A binder for this site on a bacterial Txe/YoeB family toxin faces mixed chemistry: strands that set hydrophobic side chains beside charged ones, a helix bearing aspartates, and largely polar loops. It has to cover the oily patches while giving any buried polar group a partner in place of water.

Target sequence: MEVAFTDDAKVDLNYWKDHNNPKIKERISQLILSIRQHPFKGIGKPEPLKHNLSGMWSRRIDSGNRLVYEVSKERITIHGLRGHYKKR

Starting nanobody (VHH) sequence: QVQLVESGGGLVQAGGSLRLSCAASGYTGTLLGMGWYRQAPGKERELVAGINLESGSPYYADSVKGRFTISRDNAKNTVYLQMNSLKPEDTAVYYCAALFLREFGKLYWGQGTQVTVSS

Predicted structure:
Amino acid sequence: MEVAFTDDAKVDLNYWKDHNNPKIKERISQLILSIRQHPFKGIGKPEPLKHNLSGMWSRRIDSGNRLVYEVSKERITIHGLRGHYKKR
Amino acid sequence: QVQLVESGGGLVQAGGSLRLSCAASGYTGTLLGMGWYRQAPGKERELVAGINLESGSPYYADSVKGRFTISRDNAKNTVYLQMNSLKPEDTAVYYCAALFLREFGKLYWGQGTQVTVSS
Repeated sequence: MEVAFTDDAKVDLNYWKDHNNPKIKERISQLILSIRQHPFKGIGKPEPLKHNLSGMWSRRIDSGNRLVYEVSKERITIHGLRGHYKKR
Repeated sequence: QVQLVESGGGLVQAGGSLRLSCAASGYTGTLLGMGWYRQAPGKERELVAGINLESGSPYYADSVKGRFTISRDNAKNTVYLQMNSLKPEDTAVYYCAALFLREFGKLYWGQGTQVTVSS
């Protein structure tokens, strides 16, 4: 299954590169591998965003950061790799 | 700043049709999806239809499948809900909702538009 990164996700990747955080970079790699094997199961507590309003999912990078993605038949698209939602 | 402007509600006889629209504006972030929730008196607000604004992939609640169609414009900031074969059970306030990448823990809401289906 092919993996693509949106412009937002590329900005986030560059942020992590610029801040040289090897633990977060390794975690992101592990999450992407997990998504490729089982898009809706695996590490990082996969959850659909807001009752499937957009068909998008998240995985936990750490307490402050989430990976946001969507799945089509042939492609996984990563939308974001930084930040998380705030409490209501 | 974020504004969701709904239109198209009204009174219609059972079996009739309505078309709702909702335009999103005043945002700078990435809009992931939009859709429609509805709330009947004394009931909880429920998701009726949603659409992924990047792919165009729709979602429908079981109660409206085959009768309602959600779509988006080319600019991906306006969504439409074509509501056919309306039933009295569809009577509700319909709310446009939007989901943003950097704030995916919350939804932004429109003011709501009344849909009333008479028998």

Residues are numbered sequentially along each chain, not by an antibody scheme. All structures and binding effects here are computed, not measured. Each trial alters the incumbent, the best design so far.

Problem. Binder G33, in CDR1, only grazes target L53 and S54. How does G33A stack up against the incumbent?

Solution. Behind it in predicted binding. Alanine packs against both residues, but the backbone hydrogen bond between binder I51 and target L53 disappears. The methyl group may prop the backbones apart.

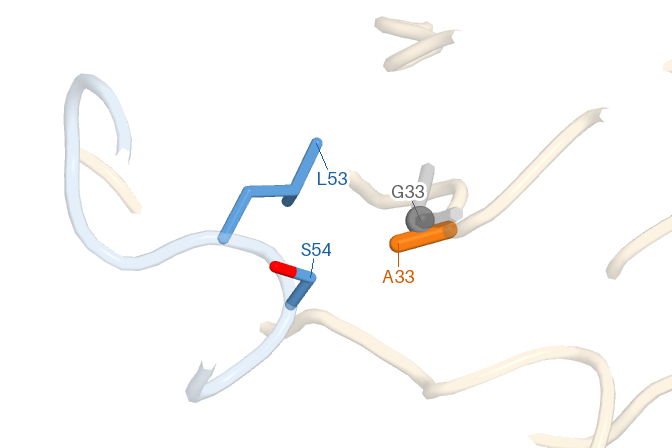
G33A beside target L53 and S54, with the old side chain gray, the new one orange and target residues blue. Each close-up shows one of several predicted models, with close polar atoms joined by dashes; a bond that most other predictions lack is treated as absent in the text.

Problem. Binder L32, in CDR1, rests on target M56. Does L32Y hurt binding?

Solution. Yes, predicted binding suffers badly. The variant cannot be placed reliably on the target, so contacts offer no explanation, though the ring may be awkward to accommodate.

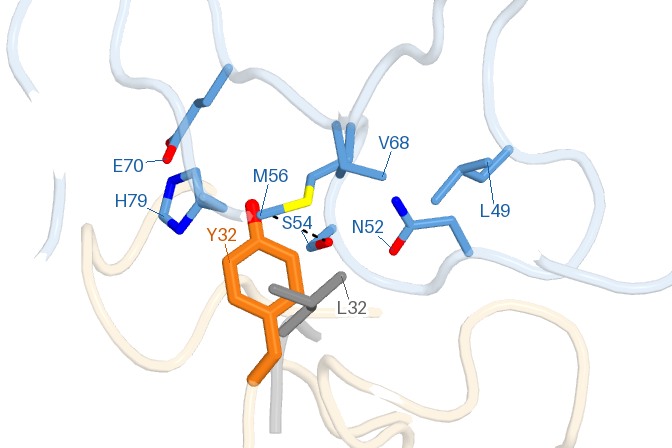
L32Y with target M56, V68, E70 and H79.

Problem. Binder N52, in CDR2, hydrogen-bonds to target E70 and the backbone of target S54. How does N52S change affinity?

Solution. The prediction leaves it about unchanged, and the incumbent stays. Serine keeps the E70 bond and loses the S54 bond. Binder S55 now also bonds to target E70, and binder L32 reaches target H79, which may compensate.

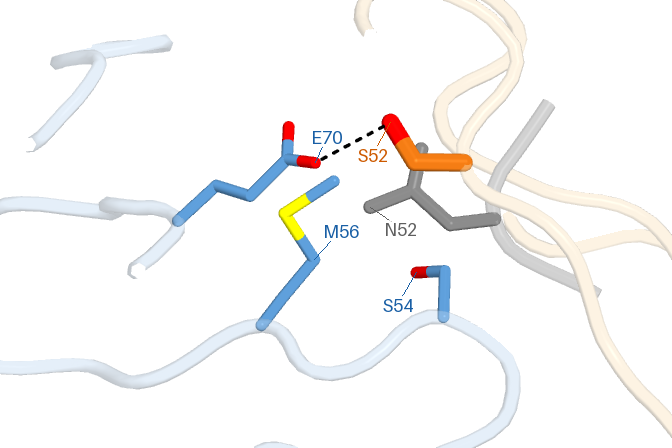
N52S with target S54, M56 and E70.

Problem. N52A/R102G/F104S/G105L removes the same asparagine and alters CDR3. There, binder R102 forms a salt bridge with target D12 and bonds to the target R82 backbone, F104 covers target L49, R66, V68 and Y85, and the G105 backbone bonds to target K50. Does the set reduce affinity?

Solution. Yes, predicted affinity falls steeply, and no dependable pose emerges. Losing both a charge pair and an aromatic surface is a plausible cause, but the substitutions cannot be separated here.

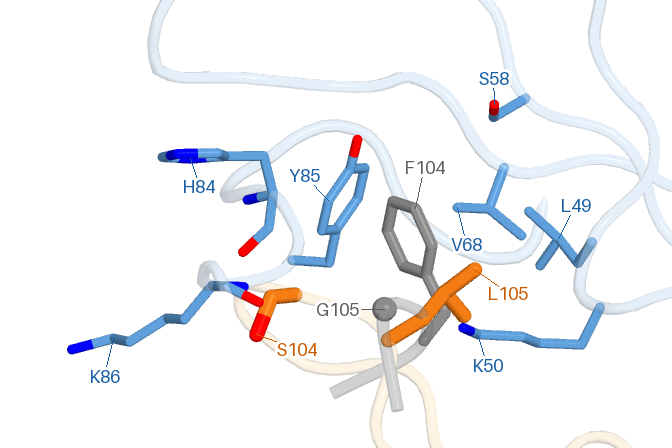
F104S/G105L laid onto the earlier design's pose, near target L49, K50, V68 and Y85.

Problem. Binder G35 (CDR1) and Y59 (CDR2) brush target L53 and N52, respectively. In CDR3, L99 lies against target L49 and K50, and L101 against target D8, V68 and H79. What is the expected effect of G35K/Y59I/L99G/L101P?

Solution. It is expected to diminish binding greatly. The binder's placement becomes uncertain. Lost leucine packing or a proline-constrained loop could each contribute.

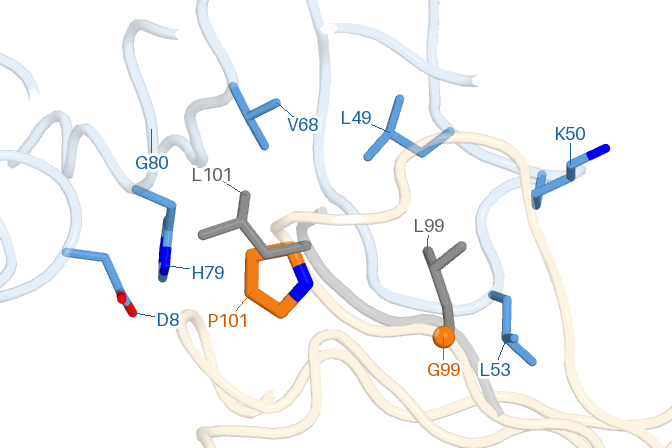
L99G/L101P laid onto the earlier design's pose, near target D8, L49, K50, V68 and H79.

Problem. R102L alone replaces the binder arginine that holds target D12 and the R82 backbone. Is this variant a stronger binder than the incumbent?

Solution. No, it is predicted to be far weaker, with no trustworthy pose. Leucine's side chain has neither charge nor hydrogen-bond donors, which suggests that arginine's polar links anchor the loop.

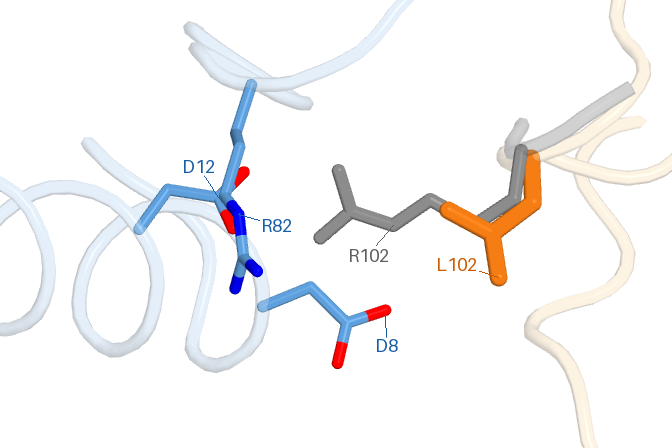
R102L with target D8, D12 and R82.

Problem. Binder G105 meets target K50 through a backbone hydrogen bond. How does G105Q stack up against the incumbent?

Solution. Ahead in predicted binding, so it becomes the incumbent. Glutamine keeps that bond, hydrogen-bonds to target H84 and lies against H84 and Y85. Reaching this loop apparently outweighs binder F104's loss of contact with target Y85.

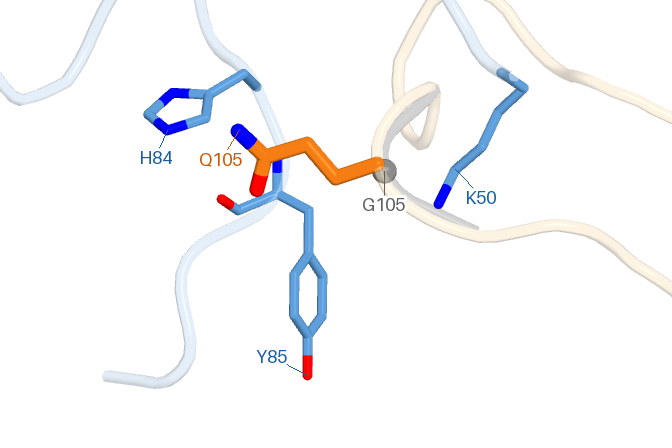
G105Q with target K50, H84 and Y85.

Problem. Binder L107, in CDR3, leans on target K50. Does L107F hurt binding?

Solution. Yes, modelled binding suffers severely. The ring touches target K50, H51 and L53, and binder Y37 gains target H51, while binder L47 loses target L53. These contacts do not explain so large a drop; touching more residues need not mean fitting better.

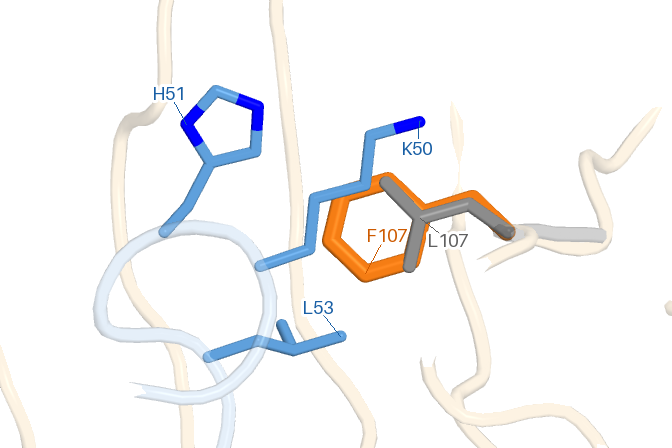
L107F with target K50, H51 and L53.

Problem. Binder P58, in CDR2, has no lasting target contact. Binder L99 touches target L49, R102 holds target D12 and R82, and L107 touches target K50. How does P58T/L99G/R102G/L107F change affinity?

Solution. It is predicted to lower it sharply, leaving the pose unresolved. The set includes L107F and removes the arginine, changes already unfavorable alone, so both are suspects.

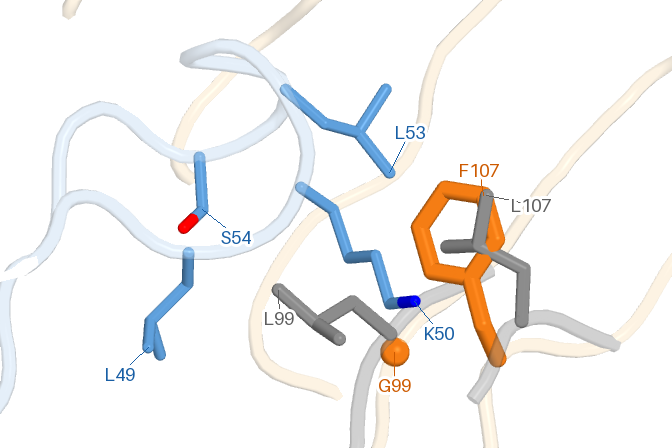
L99G/L107F laid onto the earlier design's pose, near target L49, K50, L53 and S54.

Problem. With Q105 in place, binder G33 still skims target L53 and S54. Does G33A reduce affinity in this setting?

Solution. Yes, computed affinity drops again. Alanine presses on both residues and binder L101 gains target G80, but binder I51 again loses its backbone bond to target L53. The repetition supports the idea that glycine permits a close approach.

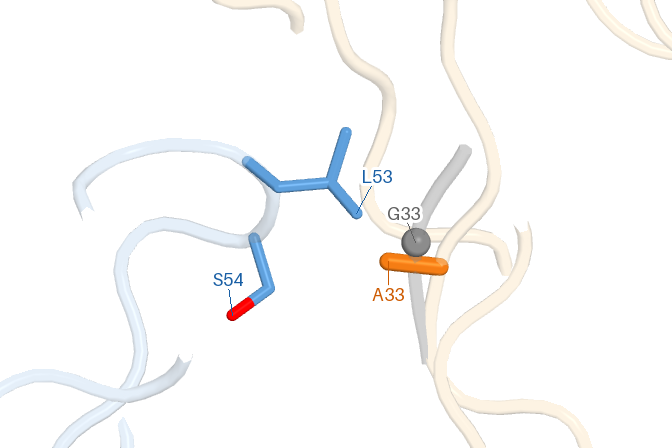
G33A with target L53 and S54.

Problem. Binder N52 bonds to target S54 and E70, and binder Y59 rests on the target's own N52. Binder F104 covers target L49, R66, V68 and H84, while Q105 engages target K50, H84 and Y85. What is the expected effect of N52S/Y59R/F104Y/Q105G?

Solution. It is expected to enhance binding, and the whole set is carried forward. Binder S52 and S55 both hydrogen-bond to target E70. R59 bonds to the target N52 backbone and stretches along target residues 52 to 55. Y104 trades target H84 for Y85 and K86, and the restored G105 keeps target K50 while pairing backbone to backbone with target Y85. A broader hold on both target loops may more than repay the lost glutamine, although no single substitution can claim the gain.

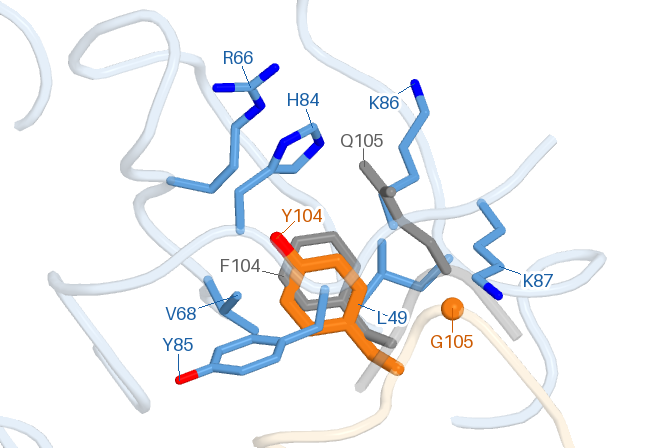
F104Y/Q105G with target L49, R66, V68, H84, Y85 and K86.

Problem. Binder L99 now sits against target K50. Is the L99Q variant a stronger binder than the incumbent?

Solution. Yes, it is predicted to be stronger and takes over as incumbent. Glutamine hydrogen-bonds to target S54. Binder G105 shifts its bond from target K50 to H51, L107 moves from target K50 onto H51 and L53, and Y104 leaves target R66. An amide probably suits this spot because it can pair with a polar group that leucine cannot satisfy.

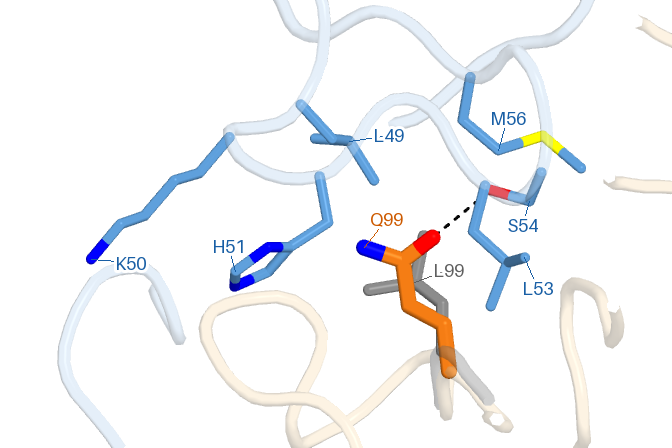
L99Q with target K50, H51, L53 and S54.

Problem. Binder R102 now rests on target Y85 as well as holding target D12 and the R82 backbone. How does R102G stack up against the incumbent?

Solution. Far behind in predicted binding. Glycine makes no lasting contact, and its neighbors suffer too: binder L101 loses target V68, Y104 loses target K86, and G105 loses its bond to target Y85. Together with R102L, this suggests that arginine both grips the target and positions CDR3.

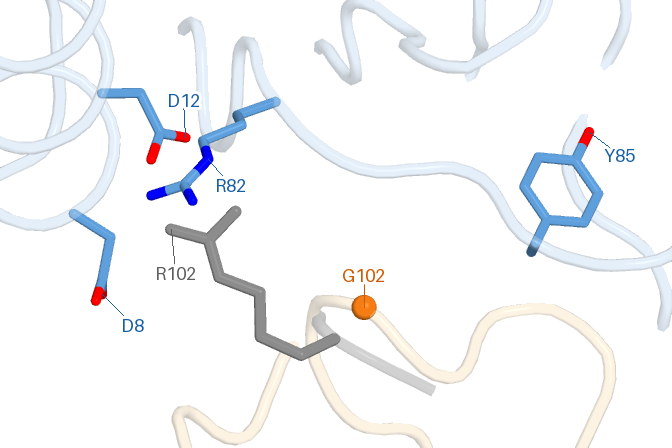
R102G with target D8, D12, R82 and Y85.

Problem. Binder Q99 bonds to target S54, and Y104 covers target L49, V68, Y85 and K86. Binder G105 bonds to target H51 and Y85, and L107 touches target H51 and L53. Does Q99L/Y104K/G105D/L107G hurt binding?

Solution. Yes, predicted binding suffers heavily. L99 settles on target L49 and M56, but binder positions 104, 105 and 107 all disengage. New contacts from binder Y37 and W109 apparently cannot replace that stretch of CDR3.

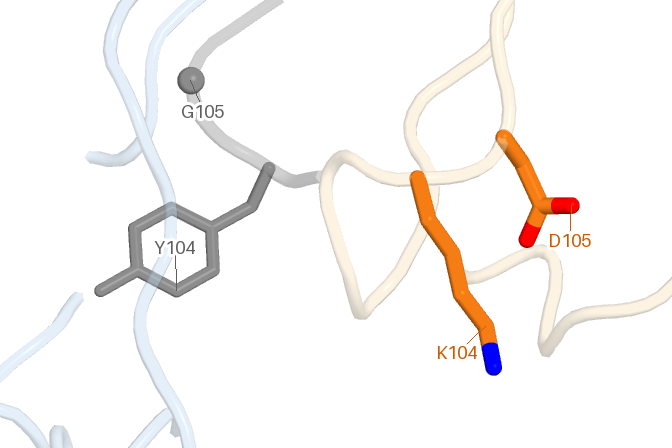
Y104K/G105D with the old binder laid onto the new pose and no target residue near enough to draw.

Problem. Binder L32 lies on target M56 and H79, and S55, in CDR2, bonds to target E70. In CDR3, E103 grazes target Y85, and Y104 covers target L49, V68, Y85 and K86. How does L32Y/S55R/E103P/Y104L change affinity?

Solution. It is predicted to lower it greatly, although Y32 gains a hydrogen bond to target D8 and L104 still covers target L49 and V68. R55 touches target E70 without the hydrogen bond and approaches the like charge of target R75. P103 makes no stable contact, and binder G105 loses its backbone bonds. Repulsion, a distorted loop and the previously unfavorable L32Y could all contribute.

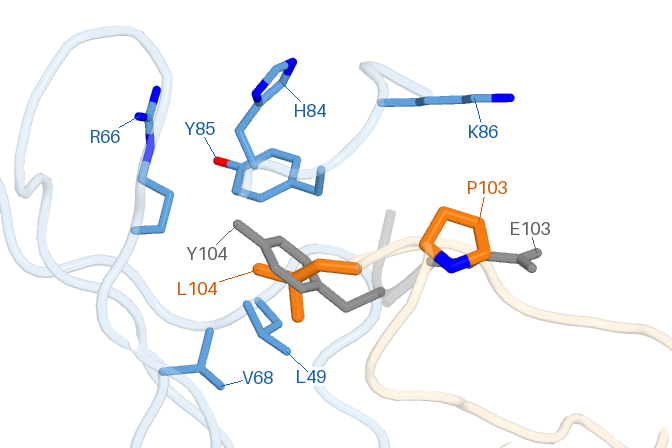
E103P/Y104L with target L49, R66, V68, H84, Y85 and K86.

Problem. Binder L101 nestles against target D8, V68 and H79. Does L101V reduce affinity?

Solution. Yes, predicted affinity falls. Valine misses target V68 and only brushes D8 and H79, while binder R102 and Y104 lose target Y85 and K86, respectively. Both side chains are hydrophobic, so the likely difference is leucine's longer reach.

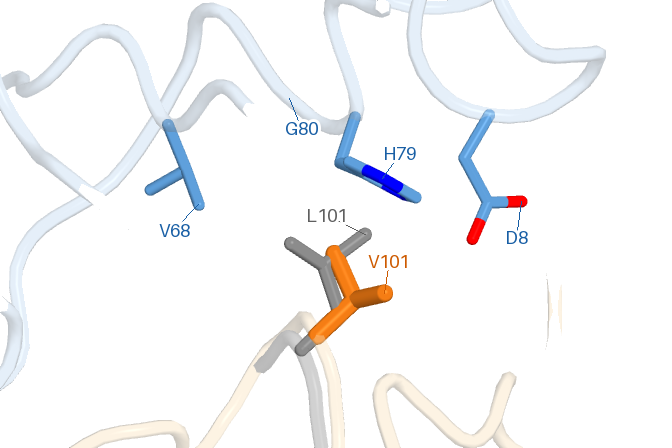
L101V with target D8, V68, H79 and G80.

Problem. Binder G35 and I51 (CDR2) lightly touch target L53. Binder R59 lies along target N52, L53 and G55, and L107 meets target H51 and L53. What is the expected effect of G35L/I51L/R59Y/L107Y?

Solution. It is expected to diminish binding severely, and no reliable arrangement is found. Every altered position borders target L53, so crowding there is plausible but unconfirmed.

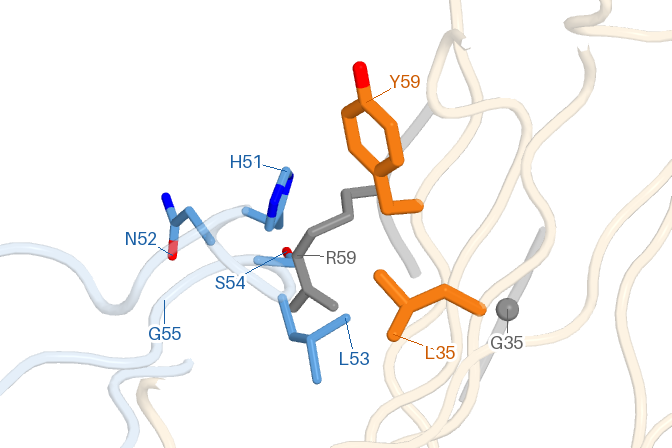
G35L/R59Y with target H51, N52, L53, S54 and G55.

Problem. Binder S52 bonds to target E70, and L101 contacts target D8, V68 and H79. Binder G105 bonds to target H51 and Y85, and L107 touches target H51 and L53. Is S52N/L101G/G105N/L107Q a stronger binder than the incumbent?

Solution. No, it is modelled as far weaker. Binder N52 regains the target S54 bond, N105 bonds to the target Y85 backbone but loses H51, and Q107 keeps leucine's partners. G101 disengages, and binder R102 loses target R82 and Y85. Given L101V, emptying position 101 is a likely contributor, though it is not isolated here.

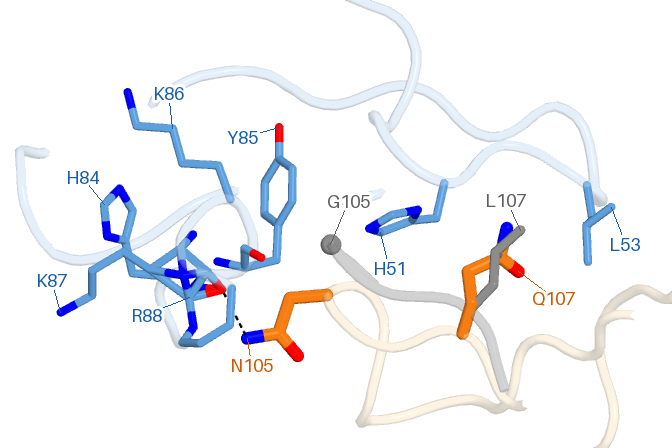
G105N/L107Q with target H51, L53, H84, Y85 and K86.

Problem. Binder L32 contacts target M56 and H79. In CDR2, G50 skims target L53, E54 rests on target H79, and R59 follows target N52, L53 and G55. How does L32N/G50R/E54R/R59K stack up against the incumbent?

Solution. Far behind in predicted binding, with a pose too uncertain to interpret. Lost hydrophobic packing at binder position 32, added bulk at 50 and reversed charge at 54 are all possible causes.

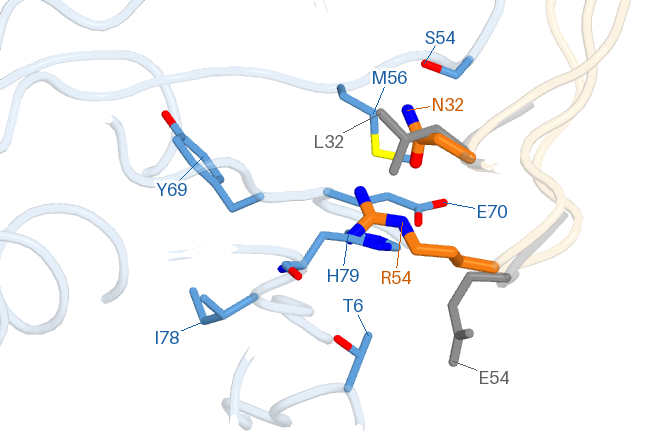
L32N/E54R laid onto the earlier design's pose, near target M56, E70 and H79.

The best design overall is the incumbent established by L99Q. It differs from the start by N52S/Y59R/L99Q/F104Y, since G105Q is adopted and later reversed. It is predicted to bind far better than the start, with a confidently modelled interface.

Final sequence: QVQLVESGGGLVQAGGSLRLSCAASGYTGTLLGMGWYRQAPGKERELVAGISLESGSPRYADSVKGRFTISRDNAKNTVYLQMNSLKPEDTAVYYCAAQFLREYGKLYWGQGTQVTVSS

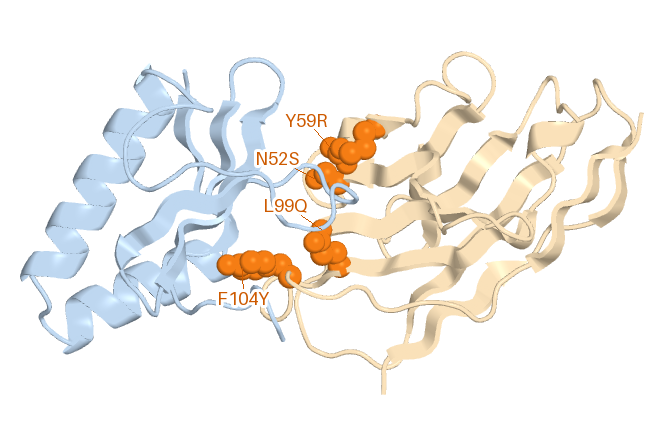
The whole final complex, with the target pale blue, the binder pale orange and the side chains that differ from the start as orange spheres.

The predictions favor a binder whose CDR3 carries the interface. The clearest evidence comes from single substitutions: arginine at 102 to pair with target D12 and the R82 backbone, leucine at 101 to reach target V68 and H79, and glutamine at 99 to bond with target S54. An aromatic ring at 104 over target L49 and V68 also appears favorable, though it is only varied in combination. Position 105 can serve through glycine's backbone bonds or, in the starting background, through glutamine's reach to target H84 and Y85. In CDR2, serines at 52 and 55 sharing target E70, and arginine at 59 along the target's N52 to G55 loop, are supported as a group.

The predictions disfavor removing the binder's arginine at 102, shortening its leucine at 101, adding even a methyl group at 33, or swapping the leucines at 32 and 107 for the aromatic rings tried. This surface appears to reward well-paired polar groups and hydrophobic side chains that are just large enough to reach.